# Minibinder variants against an OmpR/PhoB-type domain

The target is an OmpR/PhoB-type domain-containing protein from Brucellaceae.

Target sequence: MERNPTIELEDAPLTRGQKNIVDALAAIYPRRIYINDLVDNVYAFDPNGGPDNAHNTVRVQISHLRKRLPSYGWTIPMNHRGAGNHGYYCLEPVANDNVPAADRRAAA

Starting binder sequence: SRLYTPDEVIRFFQANDLTEKWAKRVVRVFRARGIPMTLDNLREHLHGGRNYVRHQNGLPPLQ

All structures and outcomes here are computed, so each change in binding is a prediction rather than a measurement.

## Around the target's Asn41 and the loop beyond it

What happens when binder arginine 33 is changed to lysine?

Predicted affinity falls, and the starting design remains the baseline, the best design so far. Arg33, in the binder's second helix, rests against target Ala27 and hydrogen-bonds to target Asn41. Lysine keeps the charge but is shorter and lacks arginine's broad hydrogen-bonding tip. That may be the cause, although the variant has no reliable bound structure to check.

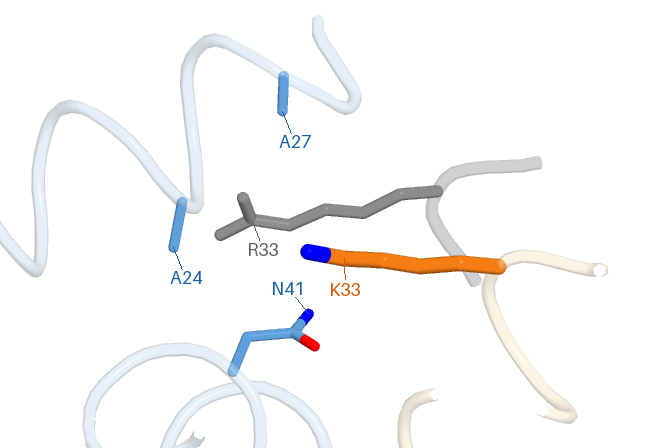
Binder arginine 33 (gray) to lysine (orange), with target Ala24, Ala27 and Asn41 in blue. Throughout, dashed lines are the polar contacts of just the one model drawn; the text goes by what most predictions agree on, which may be fewer bonds.

How does the binder respond to changing leucine 18 to phenylalanine?

The modelled interaction gets weaker. Leu18 lies in a binder loop and only grazes target Pro47. An aromatic ring can stack well against proline, but this variant cannot be placed with confidence, and so faint an original contact does not explain the loss.

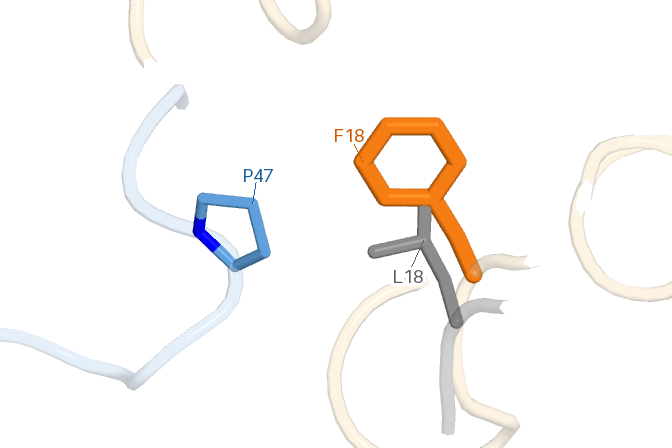
Binder leucine 18 to phenylalanine, beside target Pro47.

What about valine 53 to isoleucine, in the binder's third helix?

This lowers predicted affinity. Val53 makes a nonpolar contact with target Pro47, and isoleucine offers similar chemistry with an extra carbon. The variant's position is uncertain, but there may be little room for added bulk here.

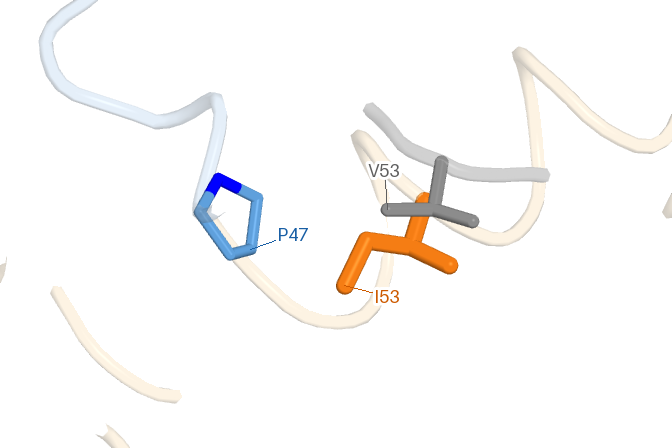
Binder valine 53 to isoleucine, next to target Pro47.

Does it matter if binder histidine 45 is changed to leucine?

Yes, the modelled interaction becomes far weaker. From the third helix, His45 lies against target Ala44 and Phe45 and hydrogen-bonds to the Ala44 backbone. No dependable bound arrangement emerges for leucine, whose nonpolar side chain could not supply that bond.

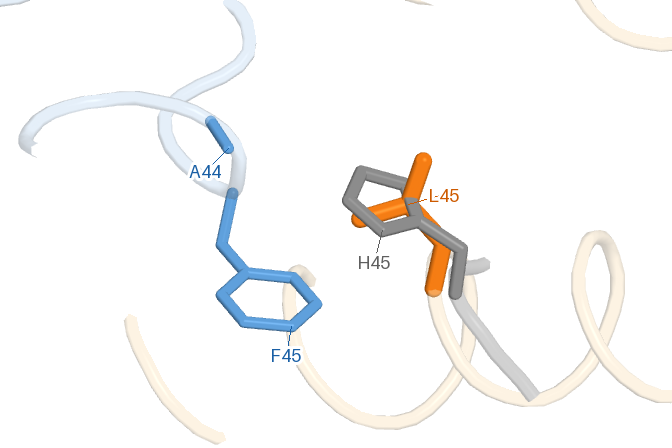
Binder histidine 45 to leucine, laid onto the earlier design's pose, with target Ala44 and Phe45.

And if the mutation is histidine 45 to phenylalanine?

Predicted affinity again falls steeply, and the binder's placement is unclear. Phenylalanine keeps a flat ring that could in principle meet target Ala44 and Phe45, but it has no ring nitrogen for hydrogen bonding. Aromatic character alone appears insufficient.

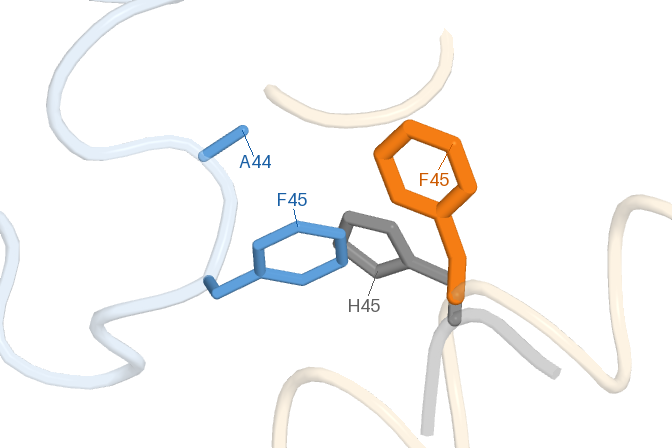
Binder histidine 45 to phenylalanine, near target Ala44 and Phe45.

What follows from changing binder tyrosine 52 to phenylalanine?

The result is a weaker modelled interaction. Tyr52, in the third helix, sits against target Phe45 and Asp46 and forms a hydrogen bond with Asp46. The mutation removes only the hydroxyl, which suggests that this polar group is useful, though the variant's own contacts cannot be read reliably.

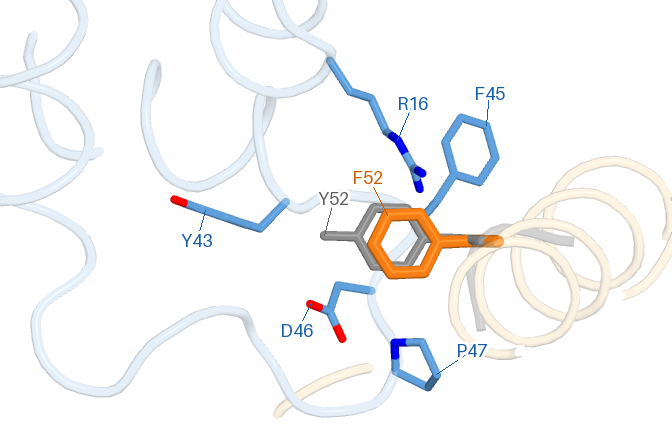
Binder tyrosine 52 to phenylalanine, among target residues including Phe45, Asp46 and Pro47.

How does binder histidine 45 to tryptophan fare?

It brings a large fall in predicted affinity, with no trustworthy bound structure. Tryptophan can donate a hydrogen bond, as histidine can, but its donor is set in a much larger ring system. It probably cannot reach the target's Ala44 backbone while also fitting beside Phae45.

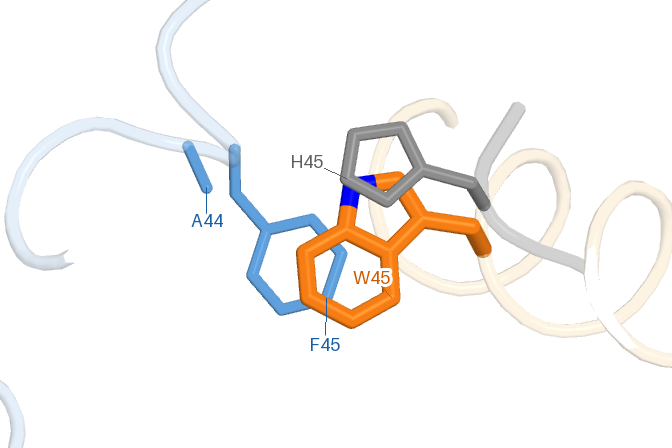
Binder histidine 45 to tryptophan, with target Ala44 and Phe45.

## The target's Arg16, Asp40 and other polar contacts

What is the effect of changing binder histidine 55 to aspartate?

Predicted affinity rises, and Asp55 becomes part of the baseline. His55, in the third helix, touches target Arg16 and hydrogen-bonds to it. Aspartate forms a salt bridge with the same residue. A full negative charge is likely a better partner for the positive arginine than a mostly neutral histidine ring.

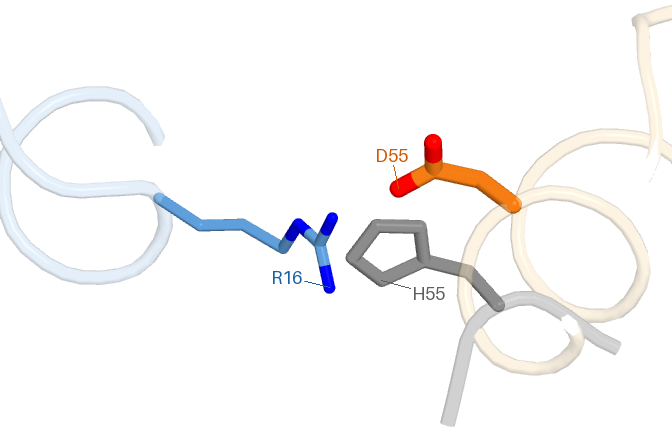
Binder histidine 55 to aspartate, facing target Arg16.

On this baseline, what does binder arginine 25 to tyrosine do?

It makes the modelled interaction much weaker. Arg25 reaches from the second helix to touch target Asp40 and Gly49, forming a salt bridge with Asp40 and hydrogen bonds to the target backbone at Tyr43 and Gly49. The variant cannot be positioned reliably, but a rigid, neutral ring seems unlikely to reproduce that network.

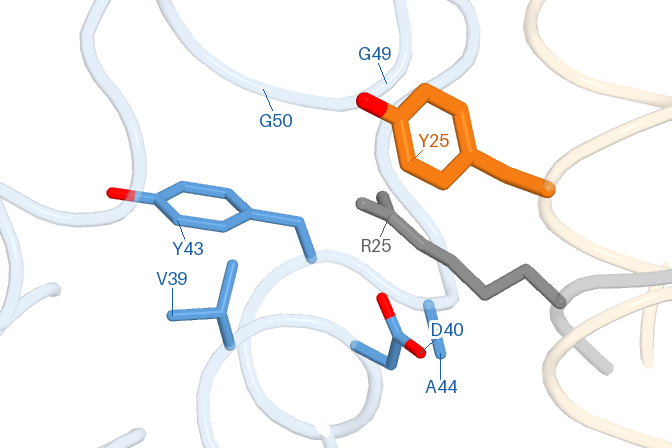
Binder arginine 25 to tyrosine, with target residues including Asp40, Tyr43 and Gly49.

With Asp55 in the binder, how does arginine 33 to lysine turn out?

Predicted affinity falls in this round too. Lys33 only brushes target Asn41, giving up arginine's hydrogen bond there and its contact with target Ala27, which fits the idea that lysine is too short.

Other contacts shift as well. Binder Arg25 loses its close fit with target Gly49, binder Val29 parts from target Asn41, and the backbone of binder Ala32 no longer bonds to target Arg31. Binder Leu18 settles against target Pro47, while binder Trp22 gains contact with target Asp46 and a hydrogen bond to the Ala44 backbone, but these gains apparently do not compensate.

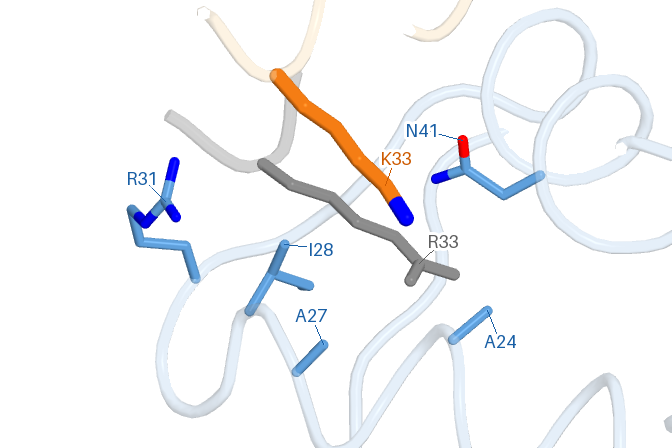
Binder arginine 33 to lysine, with target residues including Ala27, Arg31 and Asn41.

What if binder arginine 25 is changed to leucine?

The modelled interaction weakens greatly, leaving the bound arrangement in doubt. Leucine can neither pair with the charge of target Asp40 nor use its side chain to hydrogen-bond with the target backbone. Together with the tyrosine result, this points to a need for a long, positive side chain.

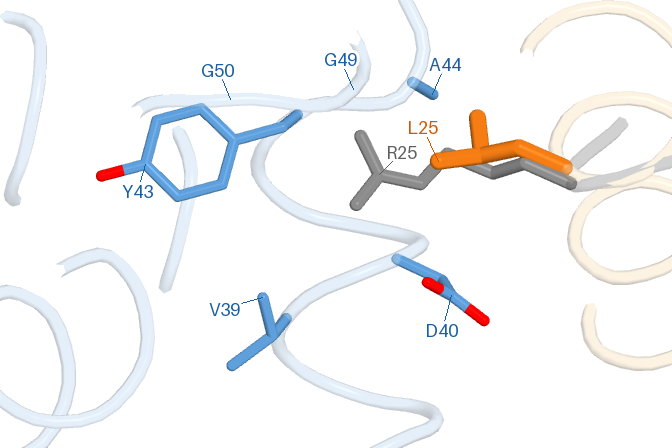
Binder arginine 25 to leucine, near target Asp40, Tyr43 and Gly49.

Where does binder histidine 45 to glutamine lead?

It leads to far lower predicted affinity and an uncertain placement. Glutamine can often mimic histidine's hydrogen bonds, but it is flexible and has no ring. The site at target Ala44 and Phase45 seems to need histidine's shape as well as its polarity.

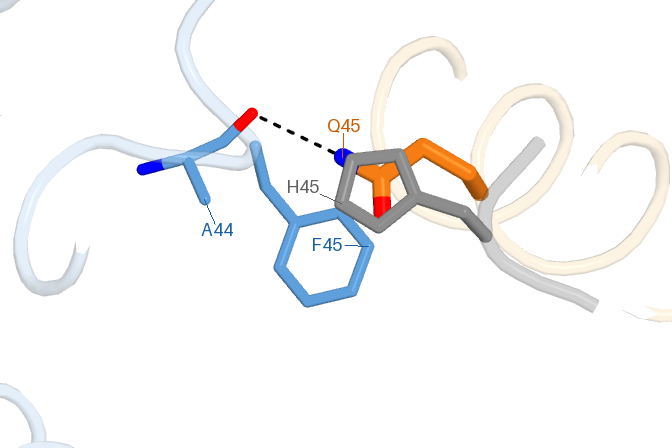
Binder histidine 45 to glutamine, beside target Ala44 and Phase45.

What comes of changing binder aspartate 55 to arginine?

The modelled interaction gets weaker, so Asp55 stays. Arg55 does touch target Arg16, but the salt bridge gives way to positive charges lying close together. Both histidine and arginine fare worse than aspartate here, which supports charge pairing as the explanation.

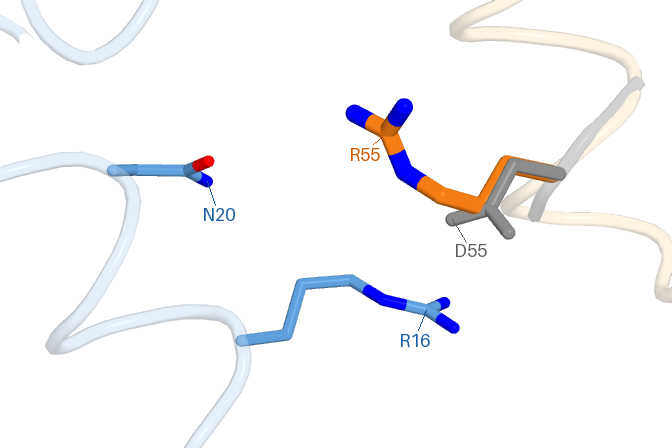
Binder aspartate 55 to arginine, with target Arg16 and Asn20.

## In and around the target's Ala44 to Asn48 stretch

How does changing binder tryptophan 22 to alanine affect the design?

Predicted affinity rises sharply, and Ala22 joins Asp55 in the baseline. Trp22, in the second helix, leans on target Pro47 and hydrogen-bonds to the backbone of target Asp46. Alanine loses that bond but fits against both Pro47 and target Asn48.

The neighbouring binder loop also engages: Leu18 meets target Pro47, while binder Thr19 touches target Asn48 and makes a backbone-to-backbone hydrogen bond with Pro47. In exchange, binder Arg25 loses its close fit with target Gly49, and binder Val29 loses contact with target Asn41 and Ala44. A likely reading is that the bulky tryptophan holds the binder and target loops apart, and alanine lets them meet.

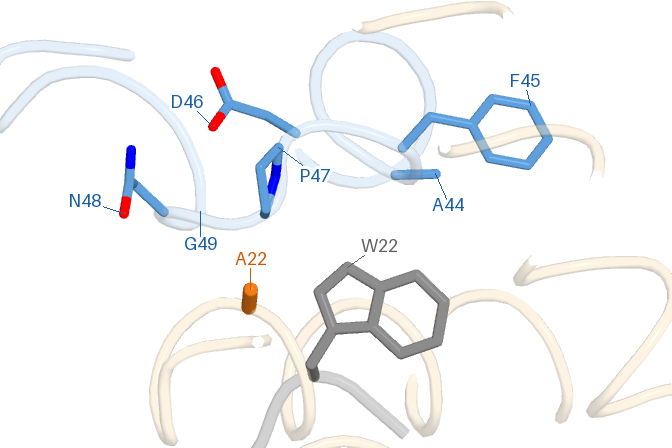
Binder tryptophan 22 to alanine, along target residues Ala44 to Gly49.

Now that the binder carries Ala22, what does leucine 18 to phenylalanine do?

Predicted affinity is about the same, and the baseline keeps Leu18. Either side chain rests on target Pro47. Binder Arg25 and Val29 gain contact with target Ala44, while binder Ala22 loses contact with target Asn48, and these shifts may cancel. The same mutation is unfavorable in the starting design, so its effect appears to depend on the surrounding sequence.

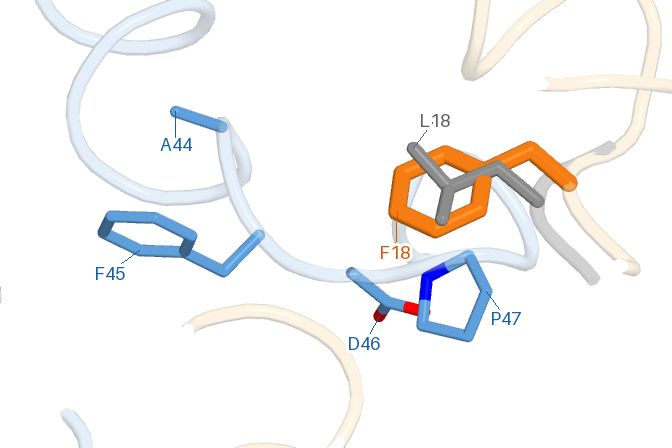
Binder leucine 18 to phenylalanine, with target residues Ala44 to Pro47.

What happens with binder glycine 48 to proline?

The modelled interaction weakens. Gly48 scarcely reaches target Phase45, whereas proline sits against it, so the contacts alone do not explain the result. The position is in the binder's third helix, where proline's constrained backbone and missing amide hydrogen may cost more than the new contact returns.

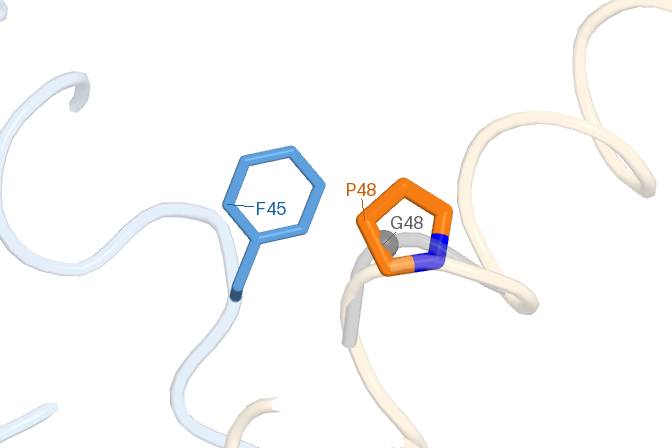
Binder glycine 48 to proline, next to target Phase45.

How does the design take to binder alanine 22 being changed to arginine?

Predicted affinity drops a long way. Ala22 nestles against target Pro47 and Asn48, while the arginine variant has no clear position on the target. Arginine and tryptophan differ chemically, yet both are large and both fare far worse than alanine, suggesting that space is the constraint.

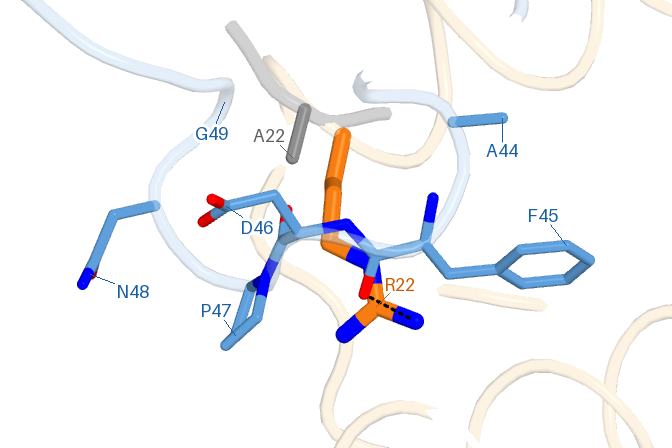
Binder alanine 22 to arginine, near target residues including Pro47 and Asn48.

Does binder proline 36 to alanine make a difference?

The modelled interaction is essentially unchanged, and Pro36 is retained. Neither residue makes lasting contact with the target from this binder loop, which probably accounts for the tolerance. Binder Asp55 loses some close contact with target Arg16, at no evident cost.

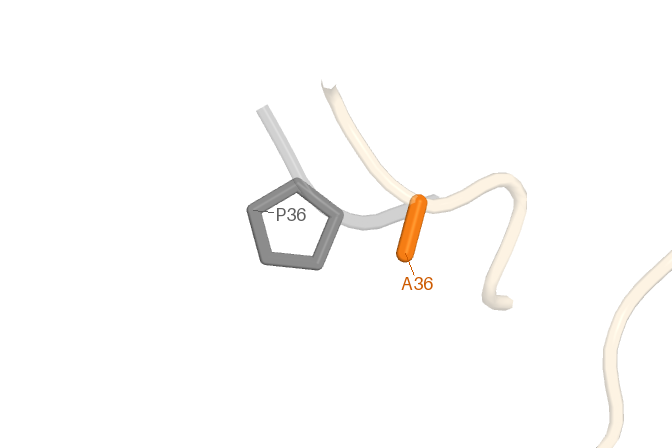
Binder proline 36 to alanine, with no target residue near enough to be drawn.

What is the result of changing binder histidine 45 to arginine?

The modelled interaction is far weaker, and His45 stays. Arginine still lies against target Ala44 and Phase45, but the hydrogen bond to the Ala44 backbone is gone, and binder Asp55 sits less snugly against target Arg16. Covering this surface seems not to be enough, consistent with the other replacements for His45.

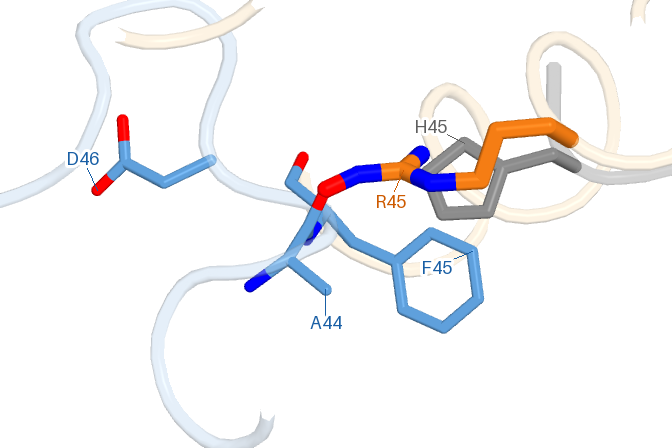
Binder histidine 45 to arginine, with target Ala44, Phase45 and Asp46.

## The interface as a whole

The best design overall carries two mutations, histidine 55 to aspartate and tryptophan 22 to alanine. Its predicted affinity is far above that of the starting design, and its interface is modelled with confidence.

Final binder sequence: SRLYTPDEVIRFFQANDLTEKAAKRVVRVFRARGIPMTLDNLREHLHGGRNYVRDQNGLPPLQ

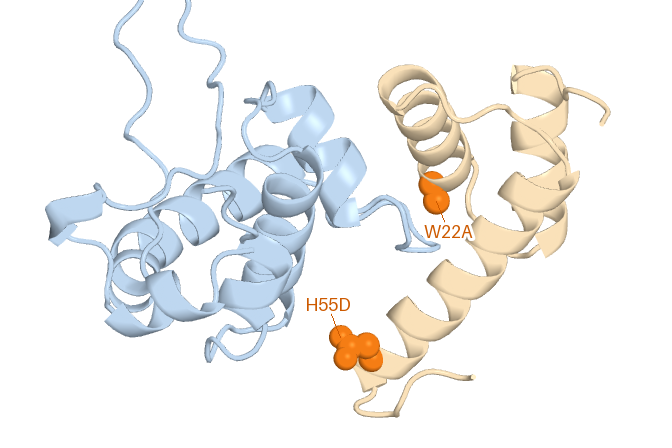
The whole final complex, with the target pale blue, the binder pale orange and the side chains that differ from the start as orange spheres.

The predictions favor a binder that fits closely around the target loop beginning at Ala44. A small side chain at binder position 22 appears to let Leu18 and Thr19 reach target Pro47 and Asn48. Along the same loop, the preferred binder residues are histidine at 45, for its compact hydrogen-bonding ring, tyrosine over phenylalanine at 52, and valine over isoleucine at 53.

They also favor well-matched polar partners: binder Arg25 for target Asp40 and the nearby backbone, binder Arg33 for target Asn41, and a negative side chain at binder position 55 for target Arg16. In the final model, binder Lys21 and Arg28 form salt bridges with target Asp52 and Asp40 respectively, though no round tests them.

On these predictions, the changes to avoid in the binder are bulk at position 22, replacing His45, uncharged residues at 25, lysine at 33, positive charge at 55 and proline within the helix at 48.